The target is a DUF4164 family protein from Lichenibacterium: MQPRTADRAARDAESLVAVIDAQRAEQRNAESLLSRLWEARDALRARGSEEARTRLEGLDRDIAAVAARVKQALKLQGELTMQLGQGRSDRGVSAG

The starting antibody Fv, numbered sequentially along its heavy (H:) and light (L:) chains, with target residues left unprefixed: VH: EVQLVESGGGLVQPGGSLRLSCAASGFYVEDRDIHWVRQAPGKGLEWVGALNSNGDTDYNSNLKSRFTISRDTSKNTVYLQMNSLRAEDTAVYYCARAKPYLPYGPLEYWGQGTLVTVSS VL: DIQMTQSPSSLSASVGDRVTITCRASESISLSLSWYQQKPGKAPKLLIYNANTLQSGVPSRFSGSGSGTDFTLTISSLQPEDFATYYCKQGYDAPLTFGQGTKVEIK

Co-folded model of the target and the binder:
Amino acid sequence: MQPRTADRAARDAESLVAVIDAQRAEQRNAESLLSRLWEARDALRARGSEEARTRLEGLDRDIAAVAARVKQALKLQGELTMQLGQGRSDRGVSAG
Amino acid sequence: EVQLVESGGGLVQPGGSLRLSCAASGFYVEDRDIHWVRQAPGKGLEWVGALNSNGDTDYNSNLKSRFTISRDTSKNTVYLQMNSLRAEDTAVYYCARAKPYLPYGPLEYWGQGTLVTVSS
Amino acid sequence: DIQMTQSPSSLSASVGDRVTITCRASESISLSLSWYQQKPGKAPKLLIYNANTLQSGVPSRFSGSGSGTDFTLTISSLQPEDFATYYCKQGYDAPLTFGQGTKVEIK
Repeated sequence: MQPRTADRAARDAESLVAVIDAQRAEQRNAESLLSRLWEARDALRARGSEEARTRLEGLDRDIAAVAARVKQALKLQGELTMQLGQGRSDRGVSAG
Repeated sequence: EVQLVESGGGLVQPGGSLRLSCAASGFYVEDRDIHWVRQAPGKGLEWVGALNSNGDTDYNSNLKSRFTISRDTSKNTVYLQMNSLRAEDTAVYYCARAKPYLPYGPLEYWGQGTLVTVSS
Repeated sequence: DIQMTQSPSSLSASVGDRVTITCRASESISLSLSWYQQKPGKAPKLLIYNANTLQSGVPSRFSGSGSGTDFTLTISSLQPEDFATYYCKQGYDAPLTFGQGTKVEIK
């Protein structure tokens, strides 16, 4: 059974919303982890020992990786939100 | 606990200079993007500029020739050097820390502000 | 520069009211909008960023919506501590620009 074009567009919009919502959840999870990693980094840096400096290198790699997750989630949210608005605009001709 | 405390505000004559300080605690200033935002009495918020963690600066184009943002990591402090001050520079000056993953991003922590009055 | 225009400039409301404030950008800023609350004599406080993401510790009666050029901040049931001035800010392109503010006052 193949849905009509309007029905397909509605399901495509629902899929985009679901993906946007998943990216929002990933953003929140990654931001929470990033906050904890920065707290750990600040504490480790305050110690100043040679052991702490060595551990900082690994922690900074982890921070960069989690920051990249946040950036990607935000990028996808922006792109998919614009796609969602464009898809709805493509079905209608009015500005309202 | 993250804190930002501005100081160095006061009364200054037109054409004068003033350096504001933003002392940070709970984090290291060189690791984050720090912004300056000002608010003239009874008016809205105006972005002054930013110093990002890699050392790059960016300024509101109207202020770029007269204002400079710098930091001293040994004091964990960011500075706003203001030169050739004018009456329209009268404002409360805030420093604020942005979220660490967005250029020009949300300003998540703010200091209490310091008042600069430029008057004859 | 991207101009941010808030509406209304001020409003009067009672505790329990639903309050809506709008912010319009002069060109598309995608989702790069944040909302701040400022009380007299205090620094602004971040409420919402990325148009609709609630900052940690901000009550759920605050919500944001919109994308592109038109954005809305909604307070679903106004509380006594919500009487303040609200600002939107775009973070899409330098210079960062704020709306002129909306003062929410006690009716």

All structures and effects on binding here are computed predictions, with nothing measured in the lab.

With serine in place of H:Leu102, the first mutant ranks lower than the starting design. The leucine in CDR-H3 rests against Leu74, whereas serine makes no lasting contact with the target. A small polar side chain probably cannot cover this hydrophobic spot. The starting sequence remains the working design.

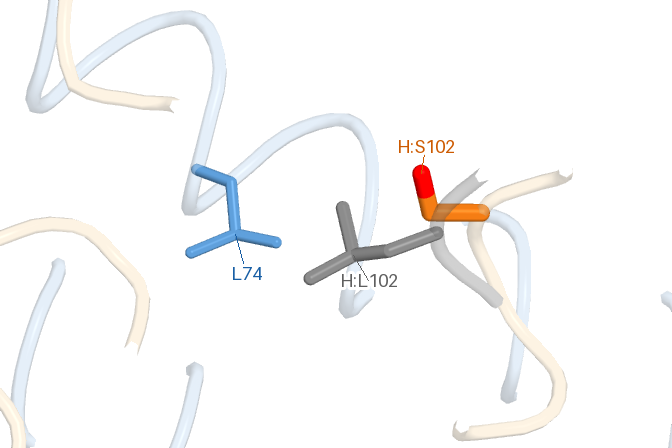
Serine in place of H:Leu102 near Leu74, with the old side chain gray, the new one orange and the target blue. Each close-up shows one of several predicted models, with close polar atoms joined by dashes; some don't hold up in repeat predictions, and the text doesn't count them.

Valines in place of both H:Phe27 and H:Tyr28 are predicted to be harmful. Position H:27 only grazes Asp42 either way. H:Val28 still lies against Arg45 but lacks the tyrosine's hydrogen bond to the Ala46 backbone. The pose shifts, and H:Asp31 leaves Trp38 while L:Leu31 leaves Gly78. A new salt bridge from H:Arg32 to Asp42 and a hydrogen bond from L:Asn50 to Glu31 apparently do not compensate.

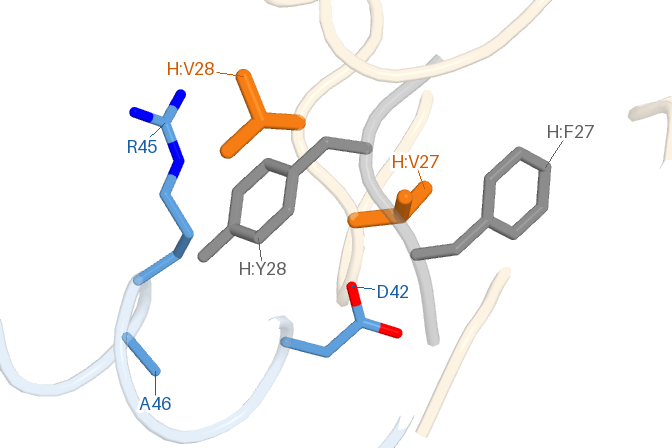
Valines in place of H:Phe27 and H:Tyr28, with Asp42, Arg45 and Ala46.

Lysine in place of H:Arg32 ranks lower. The charge is the same, but arginine lies against Trp38 and lysine hardly reaches it. Arginine's flat guanidinium group likely suits the indole ring better.

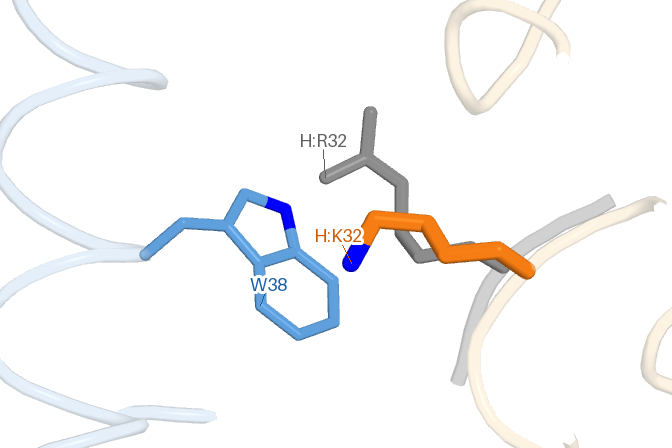
Lysine in place of H:Arg32, beside Trp38.

A mutant with phenylalanines in place of H:Asp31 and L:Leu31 ranks far lower. The aspartate had leaned on Trp38 and formed salt bridges with Arg41 and Arg45, while the leucine had covered Gln77, Gly78 and Thr81. The mutant has no reliable placement on the target, so lost charge pairing and added bulk are only possible causes.

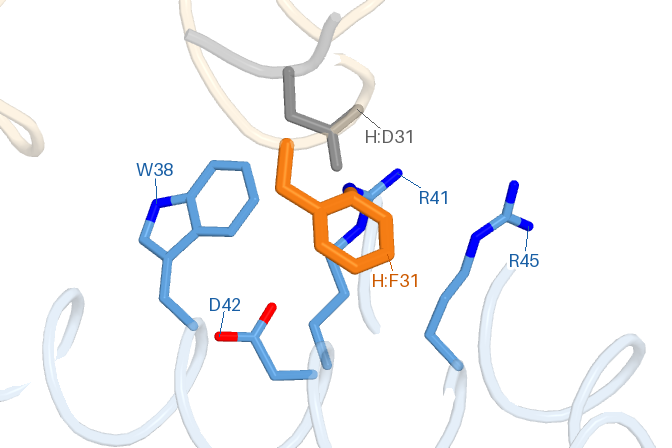
Phenylalanine in place of H:Asp31, with Trp38, Arg41, Asp42 and Arg45.

Aspartate in place of H:Tyr101, together with arginine in place of L:Asn52, is predicted to be very harmful. The tyrosine had hydrogen-bonded to Glu31 and nestled among Leu34, Val70 and Lys71, while the asparagine had only brushed Arg24. No dependable binding mode emerges. Each edit could bring like charges together, and aspartate would be a poor partner for the hydrophobic residues.

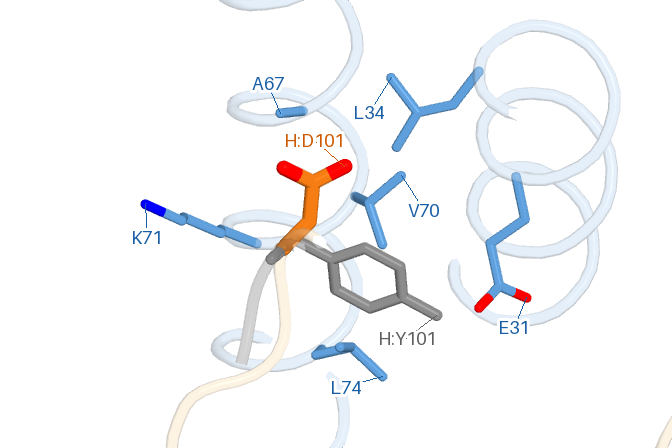
Aspartate in place of H:Tyr101, overlaid on the earlier pose, with Glu31, Leu34, Val70 and Lys71.

Phenylalanine in place of H:Asn52 ranks higher, and this mutant becomes the working design. Neither side chain at this CDR-H2 position keeps in touch with the target, so the contacts do not explain the gain.

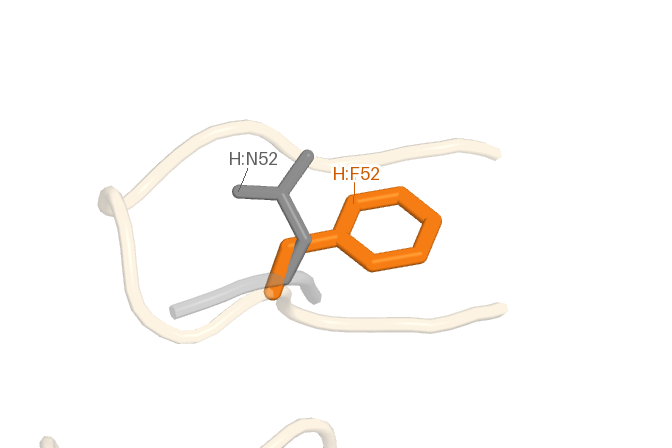
Phenylalanine in place of H:Asn52, with no target residue near enough to draw.

Combining aspartate in place of H:Tyr28 with asparagine in place of L:Leu31 gives a much lower rank. In the working design, the tyrosine lies along Arg45 and the leucine against Gln77 and Gly78. Short polar side chains may be unable to supply that packing, but the mutant's pose is too uncertain to tell.

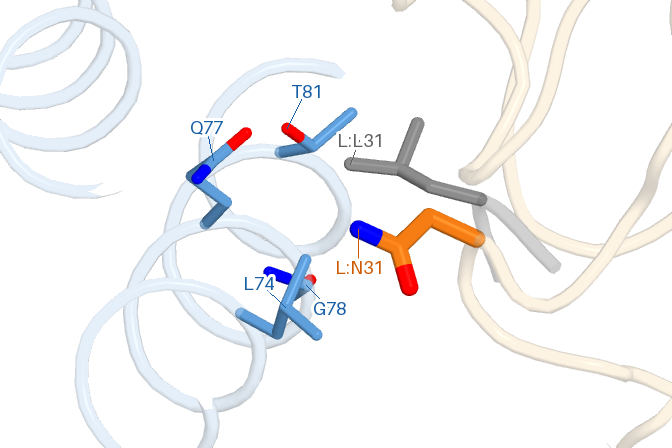
Asparagine in place of L:Leu31, with Leu74, Gln77, Gly78 and Thr81.

On its own, tyrosine in place of L:Leu31 is predicted to be strongly harmful. It keeps the leucine's contact with Gln77, gives up Gly78, and both touches and hydrogen-bonds to Arg24 and Thr81. The pose also moves, and H:Tyr101 comes off Ala67. Leucine may simply fit the surface around Gly78 better, and new hydrogen bonds do not guarantee a better design.

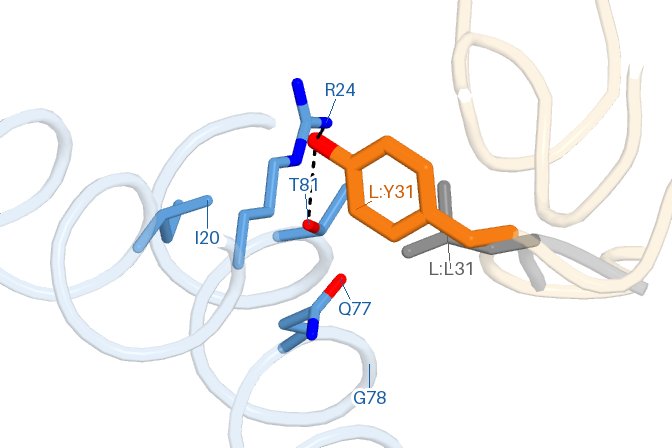
Tyrosine in place of L:Leu31, with Arg24, Gln77, Gly78 and Thr81.

The mutant carrying methionine in place of H:Asp31 and glutamate in place of H:Pro100 ranks far lower. Both original residues sit against Trp38, and the mutant cannot be positioned with confidence. Methionine cannot form the salt bridges to Arg41 and Arg45, and losing proline may loosen CDR-H3. Either could be responsible.

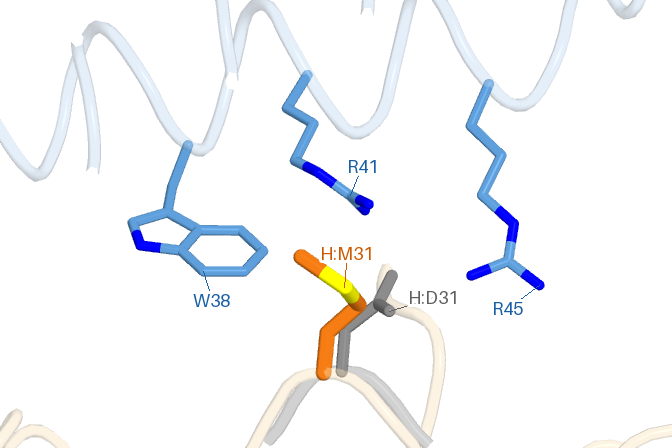
Methionine in place of H:Asp31, overlaid on the earlier pose, with Trp38, Arg41 and Arg45.

Asparagine in place of H:Asp31, paired with arginine in place of L:Ser30, ranks well below the working design. Asparagine stays against Trp38 and avoids the aspartate's like-charge approach to Asp42, but the salt bridges to Arg41 and Arg45 give way to a hydrogen bond with Arg41. L:Arg30 skims Glu79 and Met82 where serine skimmed Gly78, and L:Asn50 gains a hydrogen bond to Gln77. The missing negative charge is a plausible cause, consistent with the other replacements of H:Asp31, though each came with a second edit.

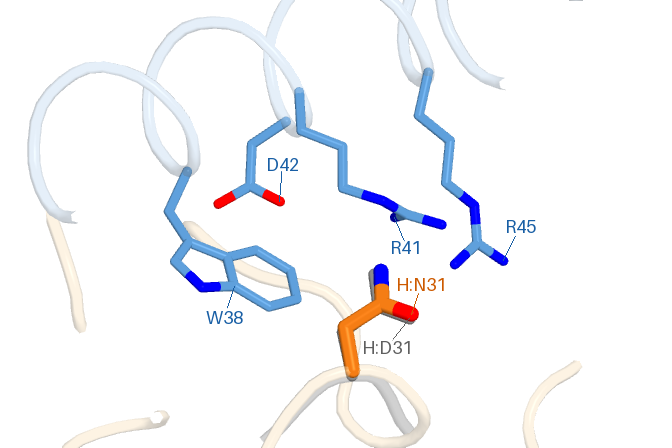
Asparagine in place of H:Asp31, with Trp38, Arg41, Asp42 and Arg45.

Tyrosine in place of H:Phe27 and histidine in place of L:Ser30 are together predicted to do considerable harm. The faint touch of H:Phe27 on Asp42 disappears, and the histidine settles against Met82, where serine had only grazed Gly78. Elsewhere, H:Pro100 loses Trp38, which suggests that edits at the rim can disturb the middle of the interface.

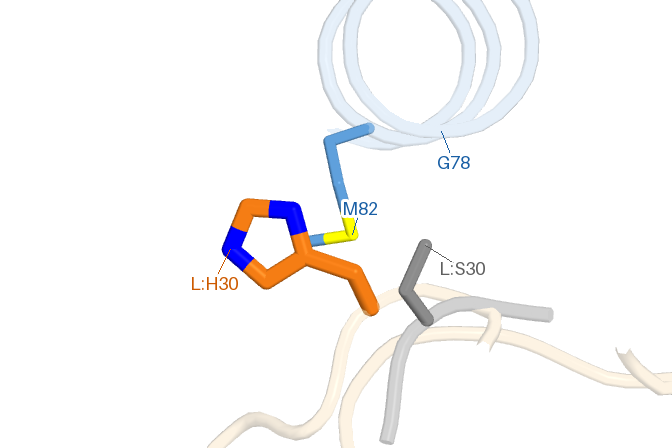
Histidine in place of L:Ser30, with Gly78 and Met82.

With asparagine in place of H:Asp33 and serine in place of L:Asp93, the mutant ranks higher and takes over as the working design. Neither position holds a contact with the target before or after, although the pose shifts. Removing negative charge may help indirectly, but the contacts offer no explanation.

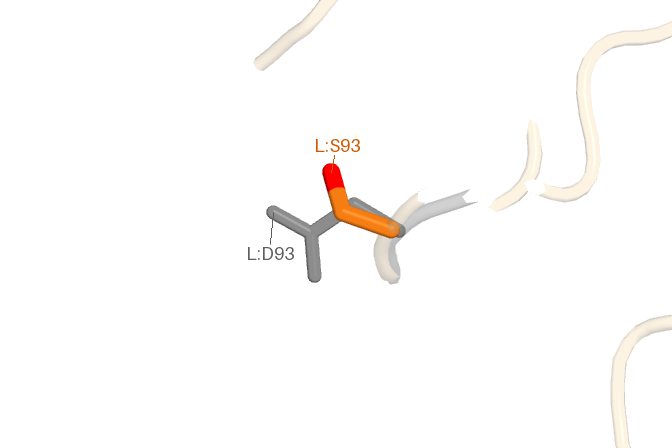
Serine in place of L:Asp93, with no target residue within drawing range.

Alanine in place of H:Gly105 plus phenylalanine in place of H:Leu107 is predicted to be helpful, and both edits join the working design. Neither CDR-H3 position engages the target in either form. However, H:Pro100 now reaches Leu34, and H:Leu102 trades Leu74 for Lys71. The pair may reshape or steady the loop from behind.

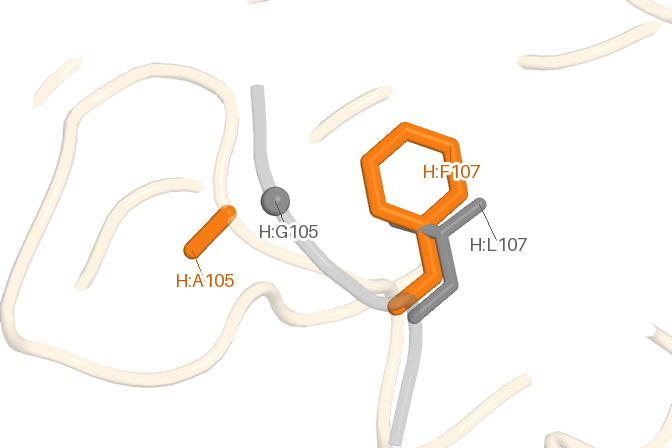
Alanine in place of H:Gly105 and phenylalanine in place of H:Leu107, with no target residue close enough to show.

Phenylalanine in place of H:Tyr101 ranks far lower. The ring keeps the tyrosine's packing against Glu31, Leu34, Ala67, Val70 and Leu74, but the hydrogen bond to Glu31 is gone. Since only a hydroxyl has been removed, that bond appears to be central to the predicted binding.

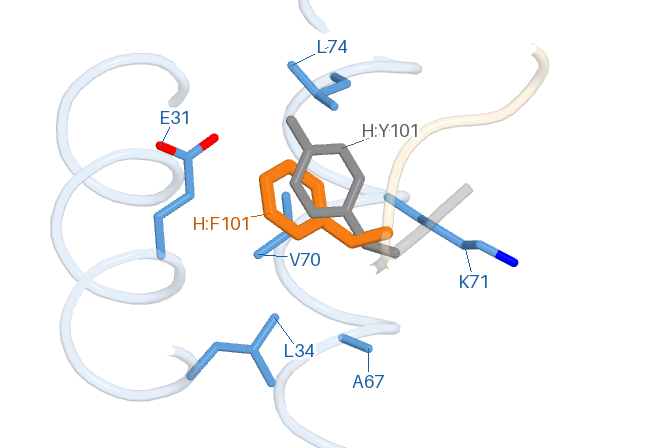
Phenylalanine in place of H:Tyr101, with Glu31, Leu34, Ala67, Val70 and Leu74.

A large drop in rank follows aspartate in place of H:Glu30 together with tryptophan in place of L:Tyr49. The shorter acid keeps its salt bridge to Arg45. At the framework position L:49, tryptophan still touches Glu31 and spreads onto Gln27 and Leu74, but loses the tyrosine's hydrogen bond to Glu31. H:Pro100 also parts from Leu34, and H:Leu102 from Lys71. The tryptophan seems the likelier cause, though it is not tested alone.

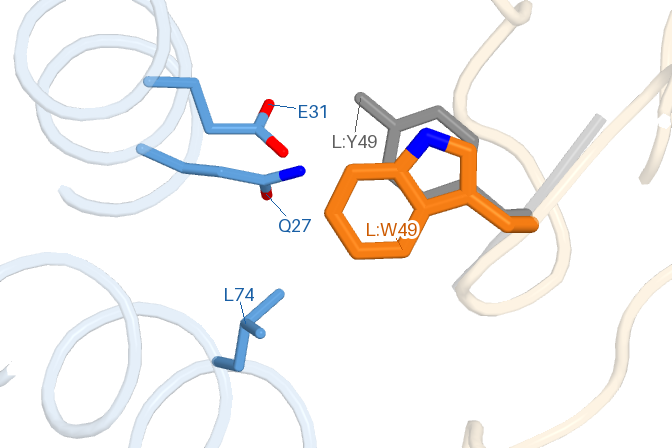
Tryptophan in place of L:Tyr49, with Gln27, Glu31 and Leu74.

The best design overall carries H:Asn33, H:Phe52, H:Ala105, H:Phe107 and L:Ser93. It ranks far higher than the start and has a confidently predicted interface.

Its sequence: VH: EVQLVESGGGLVQPGGSLRLSCAASGFYVEDRNIHWVRQAPGKGLEWVGALFSNGDTDYNSNLKSRFTISRDTSKNTVYLQMNSLRAEDTAVYYCARAKPYLPYAPFEYWGQGTLVTVSS VL: DIQMTQSPSSLSASVGDRVTITCRASESISLSLSWYQQKPGKAPKLLIYNANTLQSGVPSRFSGSGSGTDFTLTISSLQPEDFATYYCKQGYSAPLTFGQGTKVEIK

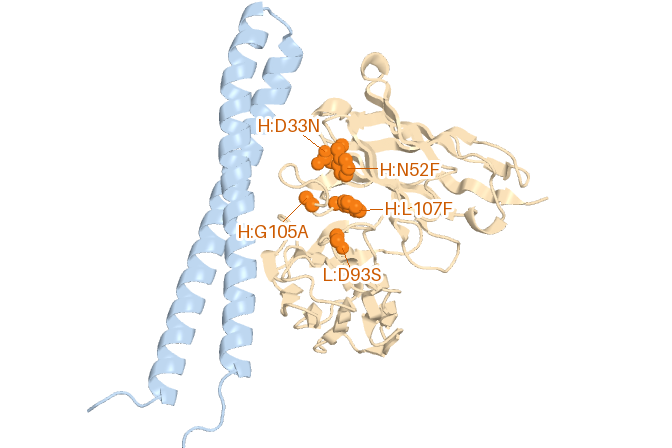
The final complex, with the target pale blue, the binder pale orange and the side chains that differ from the start as orange spheres.

The predictions favor a binder that offers tyrosine hydroxyls to Glu31, from H:Tyr101 most clearly and probably from L:Tyr49, with the H:Tyr101 ring seated among Leu34, Ala67, Val70 and Leu74. They favor acids at H:30 and H:31 facing Arg45 and Arg41, and a tyrosine at H:28 that reaches the Ala46 backbone. Trp38 is best covered by H:Arg32, H:Asp31 and H:Pro100. Leucine is preferred at H:102, near Lys71 and Leu74, and at L:31, over Gln77, Gly78 and Thr81. L:Asn50 and L:Thr53 add hydrogen bonds to Gln77 and Gln27, though neither is varied.

The predictions argue against removing those hydroxyls, neutralizing H:Asp31, putting an aromatic ring at L:31 or enlarging L:Ser30, with less certainty where edits came in pairs. Even conservative swaps at contact positions can be costly. Every predicted gain comes from positions with no lasting target contact, so the favored approach is to keep the contacting side chains and vary the residues that support them.